# Minibinder changes against a nucleoside 2-deoxyribosyltransferase

The site on this nucleoside 2-deoxyribosyltransferase from Katanobacteria is mostly helical and hydrophobic, with a couple of lysines among its leucines, isoleucines and phenylalanines. A binder has to cover that greasy surface without crowding it or burying unpartnered polar groups. All structures and outcomes here are computed predictions, untested by experiment.

Target sequence: MKCYIGYKFSNIADKQDLKMKVLSLAEHIISTGNTTFVLGRDVQNWHSSPFPMLKTLPHVFINMFKCDCLISLVTDNSTSTGLLVENILATLLMKKRGFLVVNPVNKHIYNFLSDPEFTLIFNNDEELPKSTDILLDRLKNSL

Starting binder, 91 residues: SSSSSSEKLRSKLRRILEELLKNEDNEDAAESIIKKNAALLYLIMVKNGLPSYDPEDSDSKKLAEELYAAMSEEAQEAVKSGTFEEYVLRQ

A model of the two together, with the target as the first chain:
Amino acid sequence: MKCYIGYKFSNIADKQDLKMKVLSLAEHIISTGNTTFVLGRDVQNWHSSPFPMLKTLPHVFINMFKCDCLISLVTDNSTSTGLLVENILATLLMKKRGFLVVNPVNKHIYNFLSDPEFTLIFNNDEELPKSTDILLDRLKNSL
Amino acid sequence: SSSSSSEKLRSKLRRILEELLKNEDNEDAAESIIKKNAALLYLIMVKNGLPSYDPEDSDSKKLAEELYAAMSEEAQEAVKSGTFEEYVLRQ
């Protein structure tokens, strides 16, 4: 599968830690015979999304169309306009959506999440590869 | 379940995407395609949960503001008057 990896990068306290988690997730997905798109790695060179957002949207559209699924990595309790837009677009393009959510999860963001079957909660970085494998298998079988 | 207007919006979105794919390596053309379709994209995003642009709200979402600013004055007036969805679908 070609996996679009969504994540919130703006207003993150430790951007280097998030970058490393996103890259580690991408490398793990690749190691299981898949491919990935990561906006920060592939388009933005890990800079914050430049203003205006209208210059970024074409890349989001094109790569979401080319991908088989969207995998959203949720590592904090705040909302993200970029992740919301990516999830709206994936829904309209009829792409399957999955979530990898770090525990503890703020219950107020739970209504943002999709189908519980495609939402994997993990407790720490060591659990992330296993949770990812479960999610990938569920997404593959739903295609 | 999908409505007829939802199917029309998906079809229009795929047409935008086809144009973007034809211009994948041309950043200026790709941005122009987004701006040309700003009203449609605004409708799609807001209808699916993006908060609408509110000029009285300093925390208004940047994307909604940028799409609103890029659409025609006629389209902006349709937003204000509550006729926006009909306006966009007629285009």

At the start, binder helix 1 lies across the target's Phe61, Ile62 and Phe65. Helix 2 reaches from target Leu54 to Leu92, and helix 3 meets target Met53. Each mutant is built on the running best, initially this design.

## L21V/S58P

The interface of L21V/S58P is likely about as good as that of the running best. In helix 1, the shorter Val21 still meets target Ile62 and Phe65, so leucine's extra reach seems unnecessary. Binder loop position 58 has no lasting contact as either residue. Neither change is kept.

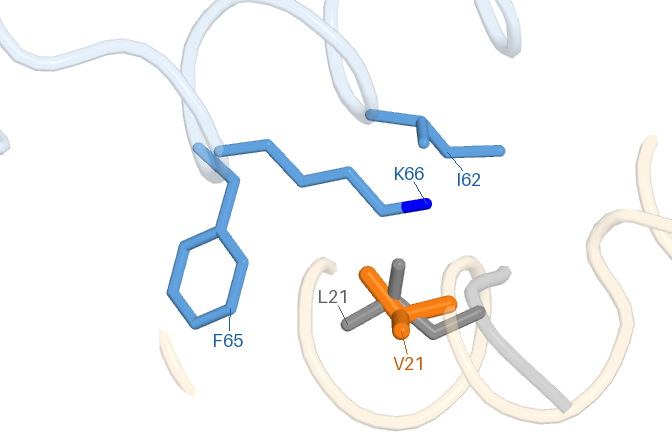
L21V beside target Ile62, Phe65 and Lys66, with the old side chain gray, the new one orange and target residues blue. Each close-up shows one of several predicted models, with close polar atoms joined by dashes; the description keeps to bonds found in a majority of the models.

## L20Y/E27A

The predicted binding verdict on L20Y/E27A is much worsened. The mutant cannot be placed reliably on the target. Binder Leu20 normally sits against target Pro58, Phe61 and Ile62, while binder Glu27 only grazes target His59. Burying a tyrosine hydroxyl in that nonpolar patch could be costly, though the two changes are not separated.

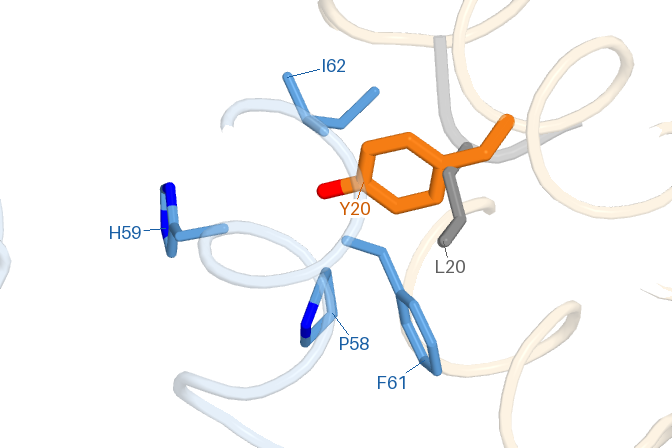
L20Y with target Pro58, His59, Phe61 and Ile62.

## M45I/K62L

M45I/K62L is expected to lower affinity for the target. In helix 2, Met45 spans target Phe61, Val85 and Ile88, whereas the shorter, branched isoleucine reaches only Val85. In helix 3, Leu62 replaces a lysine with no stable contact and merely brushes target Pro50. Binder Glu31 also loses its salt bridge to target Lys55. Reduced reach at 45 is one plausible cause.

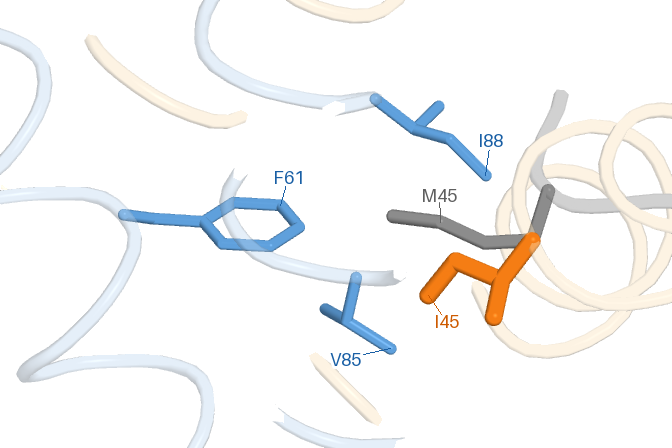
M45I with target Phe61, Val85 and Ile88.

## L17A/L21V/S52E

With L17A/L21V/S52E applied, binding is predicted to be enhanced. In helix 1, Ala17 gives up target Phe61 but retains Phe65, and Val21 adds target Lys66 to its earlier partners. Binder Glu52, in a loop, has no persistent contact, like the serine before it.

Binder Glu18 now meets target Phe65, although binder Met45 loses target Phe61 and Ile88. Smaller side chains may let helix 1 settle differently, but no single change can be credited. This mutant becomes the running best.

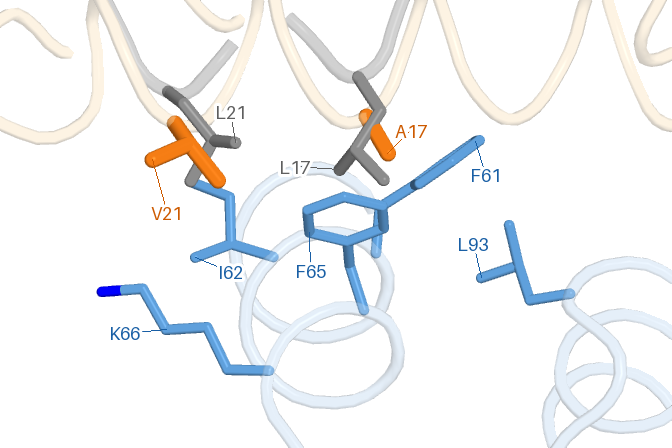
L17A and L21V with target Phe61, Ile62, Phe65, Lys66 and Leu93.

## E24L/D59F/K62F

The interface of E24L/D59F/K62F is likely far worse than that of the running best. Binder Leu24 retains target Ile62 but cannot form glutamate's salt bridge with Lys66. Binder Phe59 extends from target Thr81 to Met53, Gly82 and Val85, and binder Phe62 gains target Met53, Leu54 and Leu57. Meanwhile, binder Ser60 loses its backbone hydrogen bond to target Thr81. The added hydrophobic contact apparently fails to pay for the lost polar links, or itself strains the fit.

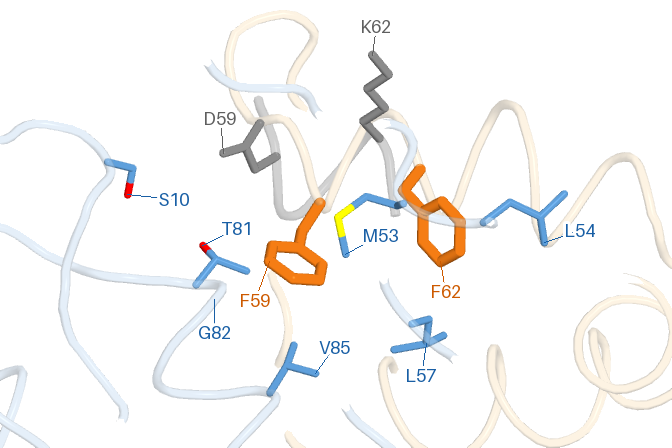
D59F and K62F with target Met53, Leu54, Leu57, Thr81, Gly82 and Val85.

## S60Y/K62P/E66Q

For S60Y/K62P/E66Q, the computed binding verdict is steady. Binder Tyr60 drops serine's backbone hydrogen bond and only skims target Thr81, so that bond looks dispensable. In helix 3, Pro62 is as marginal a contact as lysine, and Gln66 rests on target Met53 as glutamate does. The running best stands.

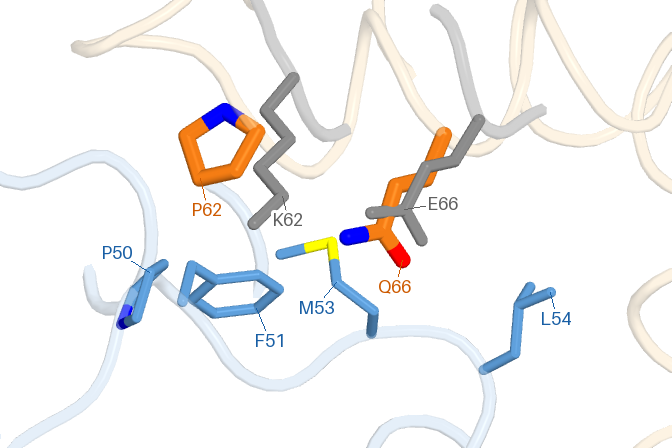
E66Q and K62P with target Pro50, Phe51, Met53 and Leu54.

## L41I/D57N

L41I/D57N is expected to raise affinity for the target. Ile41 in helix 2 touches target Phe61 just as leucine does, while binder loop residue 57 loses its hydrogen bond to target Thr81.

The gains lie elsewhere: binder Arg14 reaches target Leu93, and binder Met45 meets target Ile88 and Leu89, though binder Ile44 and Leu50 lose contacts. A subtle repacking may be responsible, with neither change isolated. Both enter the running best.

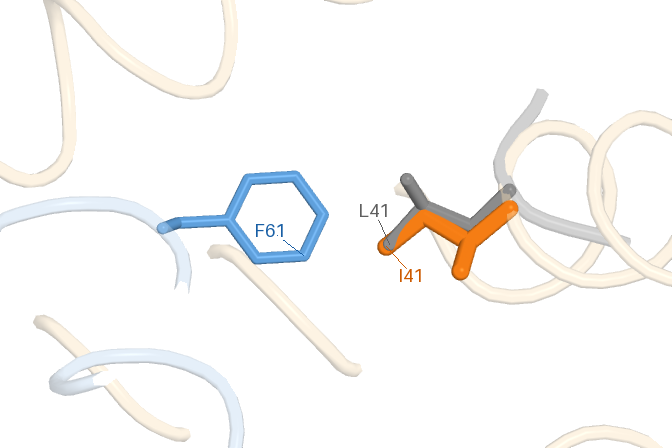
L41I beside target Phe61.

## E18D/K62M

With E18D/K62M applied, binding is presumably reduced. Glu18 in helix 1 lies against target Phe65, which aspartate, one methylene shorter, hardly reaches. Binder Met62 picks up target Pro50, but binder Arg14 leaves target Leu93. Shortening position 18 may remove useful cover from the aromatic ring.

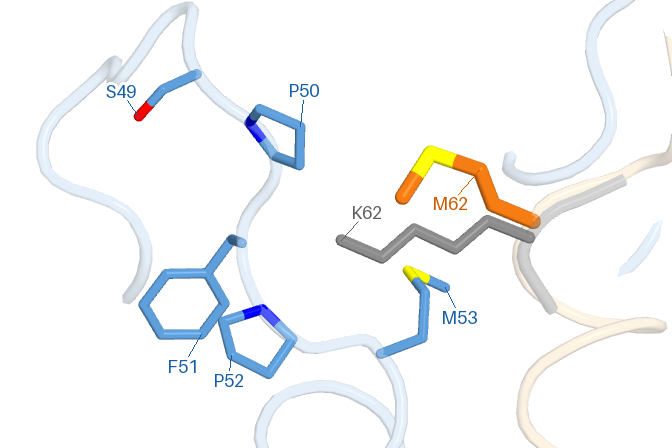
K62M with target Ser49, Pro50, Phe51, Pro52 and Met53.

## E18A/I34F/K35L

The interface of E18A/I34F/K35L is likely worse than that of the running best. Each position keeps its target partners: Phe65 for binder Ala18, Leu57, Pro58 and Phe61 for binder Phe34, and Leu54 for binder Leu35. However, binder Ile16, Ala30 and Met45 lose target Phe61, Pro58 and Leu89, respectively. The bulky ring in helix 2 may prop its neighbours away from the surface.

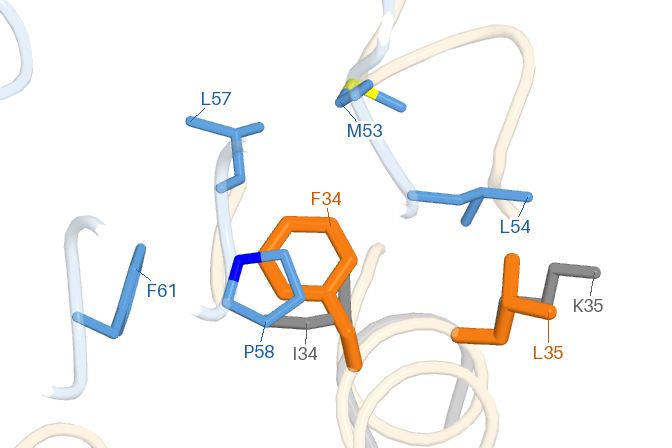
I34F and K35L with target Met53, Leu54, Leu57, Pro58 and Phe61.

## E18K/E66A

The predicted binding verdict for E18K/E66A is unchanged. Binder Lys18 stays on target Phe65 despite the reversed charge. Together with the aspartate and alanine mutants, this suggests that length matters more than charge here. Binder Ala66 forfeits hydrogen bonding to the backbone of target Met53 and Leu54, keeping only a contact with Leu54, at no evident net cost. The mutant is not adopted.

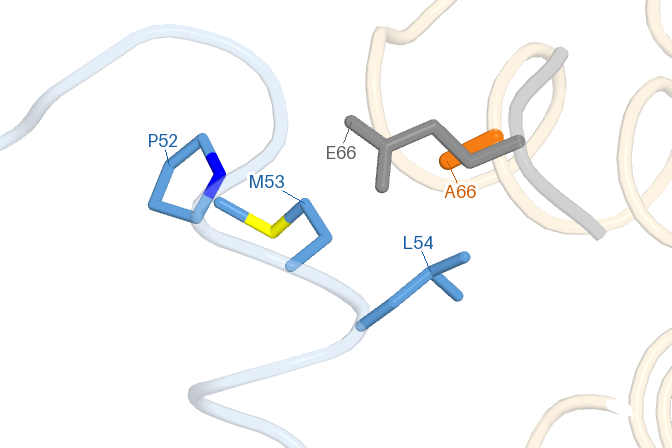
E66A with target Pro52, Met53 and Leu54.

## E24P/A30P/E66R

E24P/A30P/E66R is expected to lower affinity sharply. No trustworthy bound arrangement emerges. Binder Pro24 removes the charge that pairs with target Lys66. Binder Pro30 replaces an alanine facing target Pro58 and may distort helix 2. Binder Arg66 cannot accept hydrogen bonds from the target backbone, but neither can the tolerated alanine, so that loss alone is an unlikely explanation.

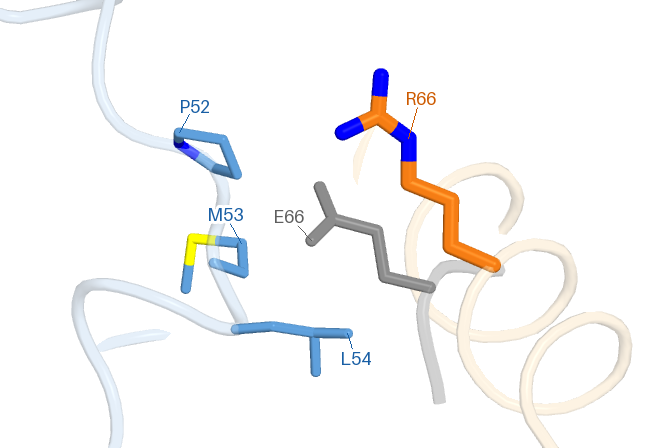
E66R laid onto the earlier design's pose, with target Pro52, Met53 and Leu54.

## A17V/N26S/V46E

With A17V/N26S/V46E applied, modelled binding is reduced. Binder Val17 adds target Phe61 to Phe65, yet binder Arg14 loses target Phe65 and Leu93, and binder Met45 loses target Leu89. Binder positions 26 and 46 make no regular target contact before or after. Branched valine may unsettle helix 1, or Glu46 may affect the binder's own fold.

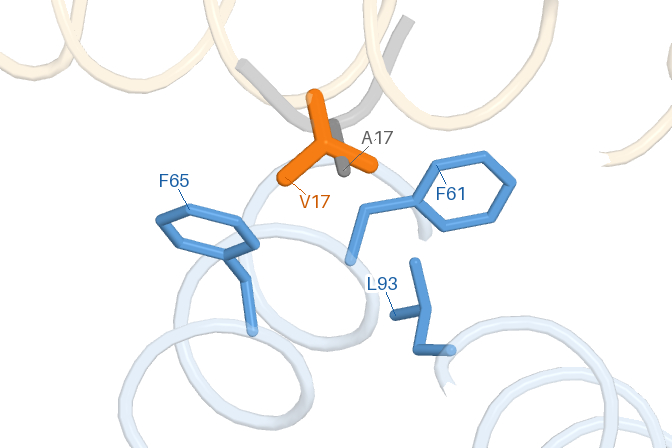
A17V with target Phe61, Phe65 and Leu93.

## L20F/E24Q

The interface of L20F/E24Q is likely on a par with that of the running best, which is retained. Binder Phe20 covers target Pro58, Phe61 and Ile62 as leucine does. A ring therefore seems to fit, pointing to the hydroxyl or E27A as the trouble in the tyrosine mutant. Binder Gln24 trades the salt bridge with target Lys66 for a hydrogen bond, suggesting that a neutral polar partner suffices.

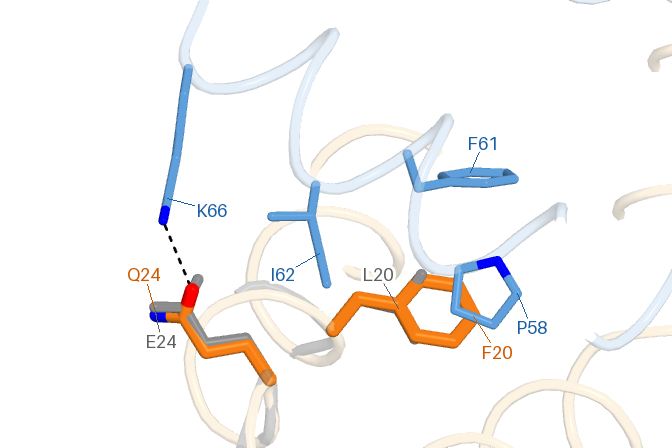
L20F and E24Q with target Pro58, Phe61, Ile62 and Lys66.

## A17E/E31V/K35R

For A17E/E31V/K35R, the modelled binding verdict is steady. Binder Glu17 stretches across target Phe61, Phe65 and Leu93, while binder Arg14 loses the latter two, so one flexible chain may be standing in for another. In helix 2, Val31 touches target Lys55 without the salt bridge, and Arg35 keeps target Leu54. None of these changes is carried forward.

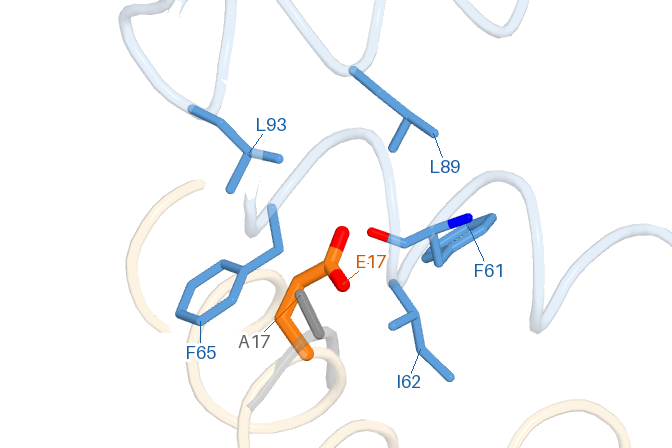
A17E with target Phe61, Ile62, Phe65, Leu89 and Leu93.

## R14F/L50S

R14F/L50S is expected to lower affinity greatly. Phe14 in helix 1 has the same target partners as arginine, Phe65 and Leu93. Binder loop residue Ser50 loses leucine's faint contact with target Thr81 and Leu84, and binder Met45 and Asn48 both leave target Ile88. These shifts do not readily explain so large a drop, though Leu50 may help support the binder's loop.

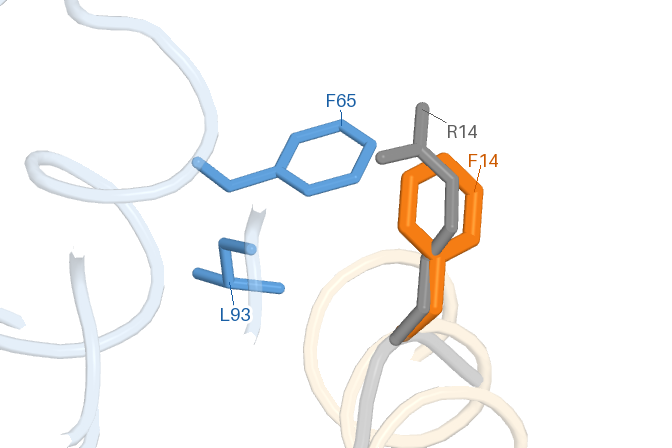
R14F with target Phe65 and Leu93.

## A17L/I41F

With A17L/I41F applied, binding is presumably weakened. Binder Leu17 adds target Phe61 and Leu93, and binder Phe41 stays on Phe61. However, binder Leu13 and Ile16 both lose that ring, and binder Arg14 loses target Leu93. Two larger hydrophobic side chains may crowd Phe61, although the tolerated Glu17 argues against a simple size limit.

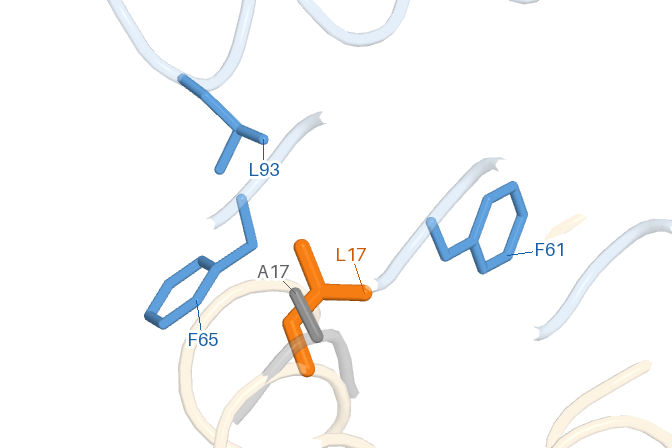
A17L with target Phe61, Phe65 and Leu93.

## The overall best design

The best design carries L17A/L21V/L41I/S52E/D57N. It is predicted to bind far better than the start, with a confidently modelled interface.

Final sequence: SSSSSSEKLRSKLRRIAEELVKNEDNEDAAESIIKKNAALIYLIMVKNGLPEYDPENSDSKKLAEELYAAMSEEAQEAVKSGTFEEYVLRQ

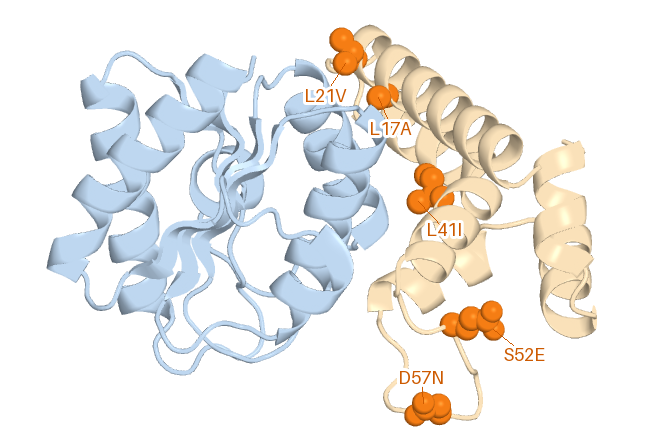
The final complex, with the target pale blue, the binder pale orange and side chains that differ from the start as orange spheres.

## What this target wants

The predictions favor moderately sized aliphatic side chains around target Phe61, supplied by binder Leu13, Ile16, Leu20, Ile34 and Ile41, with phenylalanine tolerated at 20. Against target Phe65, they favor binder Ala17 and Val21, flanked by long, flexible chains at 14 and 18. Binder Met45 offers the reach to cover target Val85, Ile88 and Leu89, and binder Leu63 covers target Met53 and Leu57. Target Lys66 appears to want a polar partner, glutamate or glutamine, at binder position 24. The polar bonds made by binder Glu31 and Glu66 look optional.

The predictions disfavor mutants with valine or leucine at binder position 17, tyrosine at 20, phenylalanine at 14, 34 or 41, large hydrophobic residues at 62, serine at 50, or prolines at 24 and 30. Each of these comes with other changes, so the cautions are inferences. Overall, the modelled interface rewards side chains that fit together on the surface more than it rewards added hydrophobic bulk.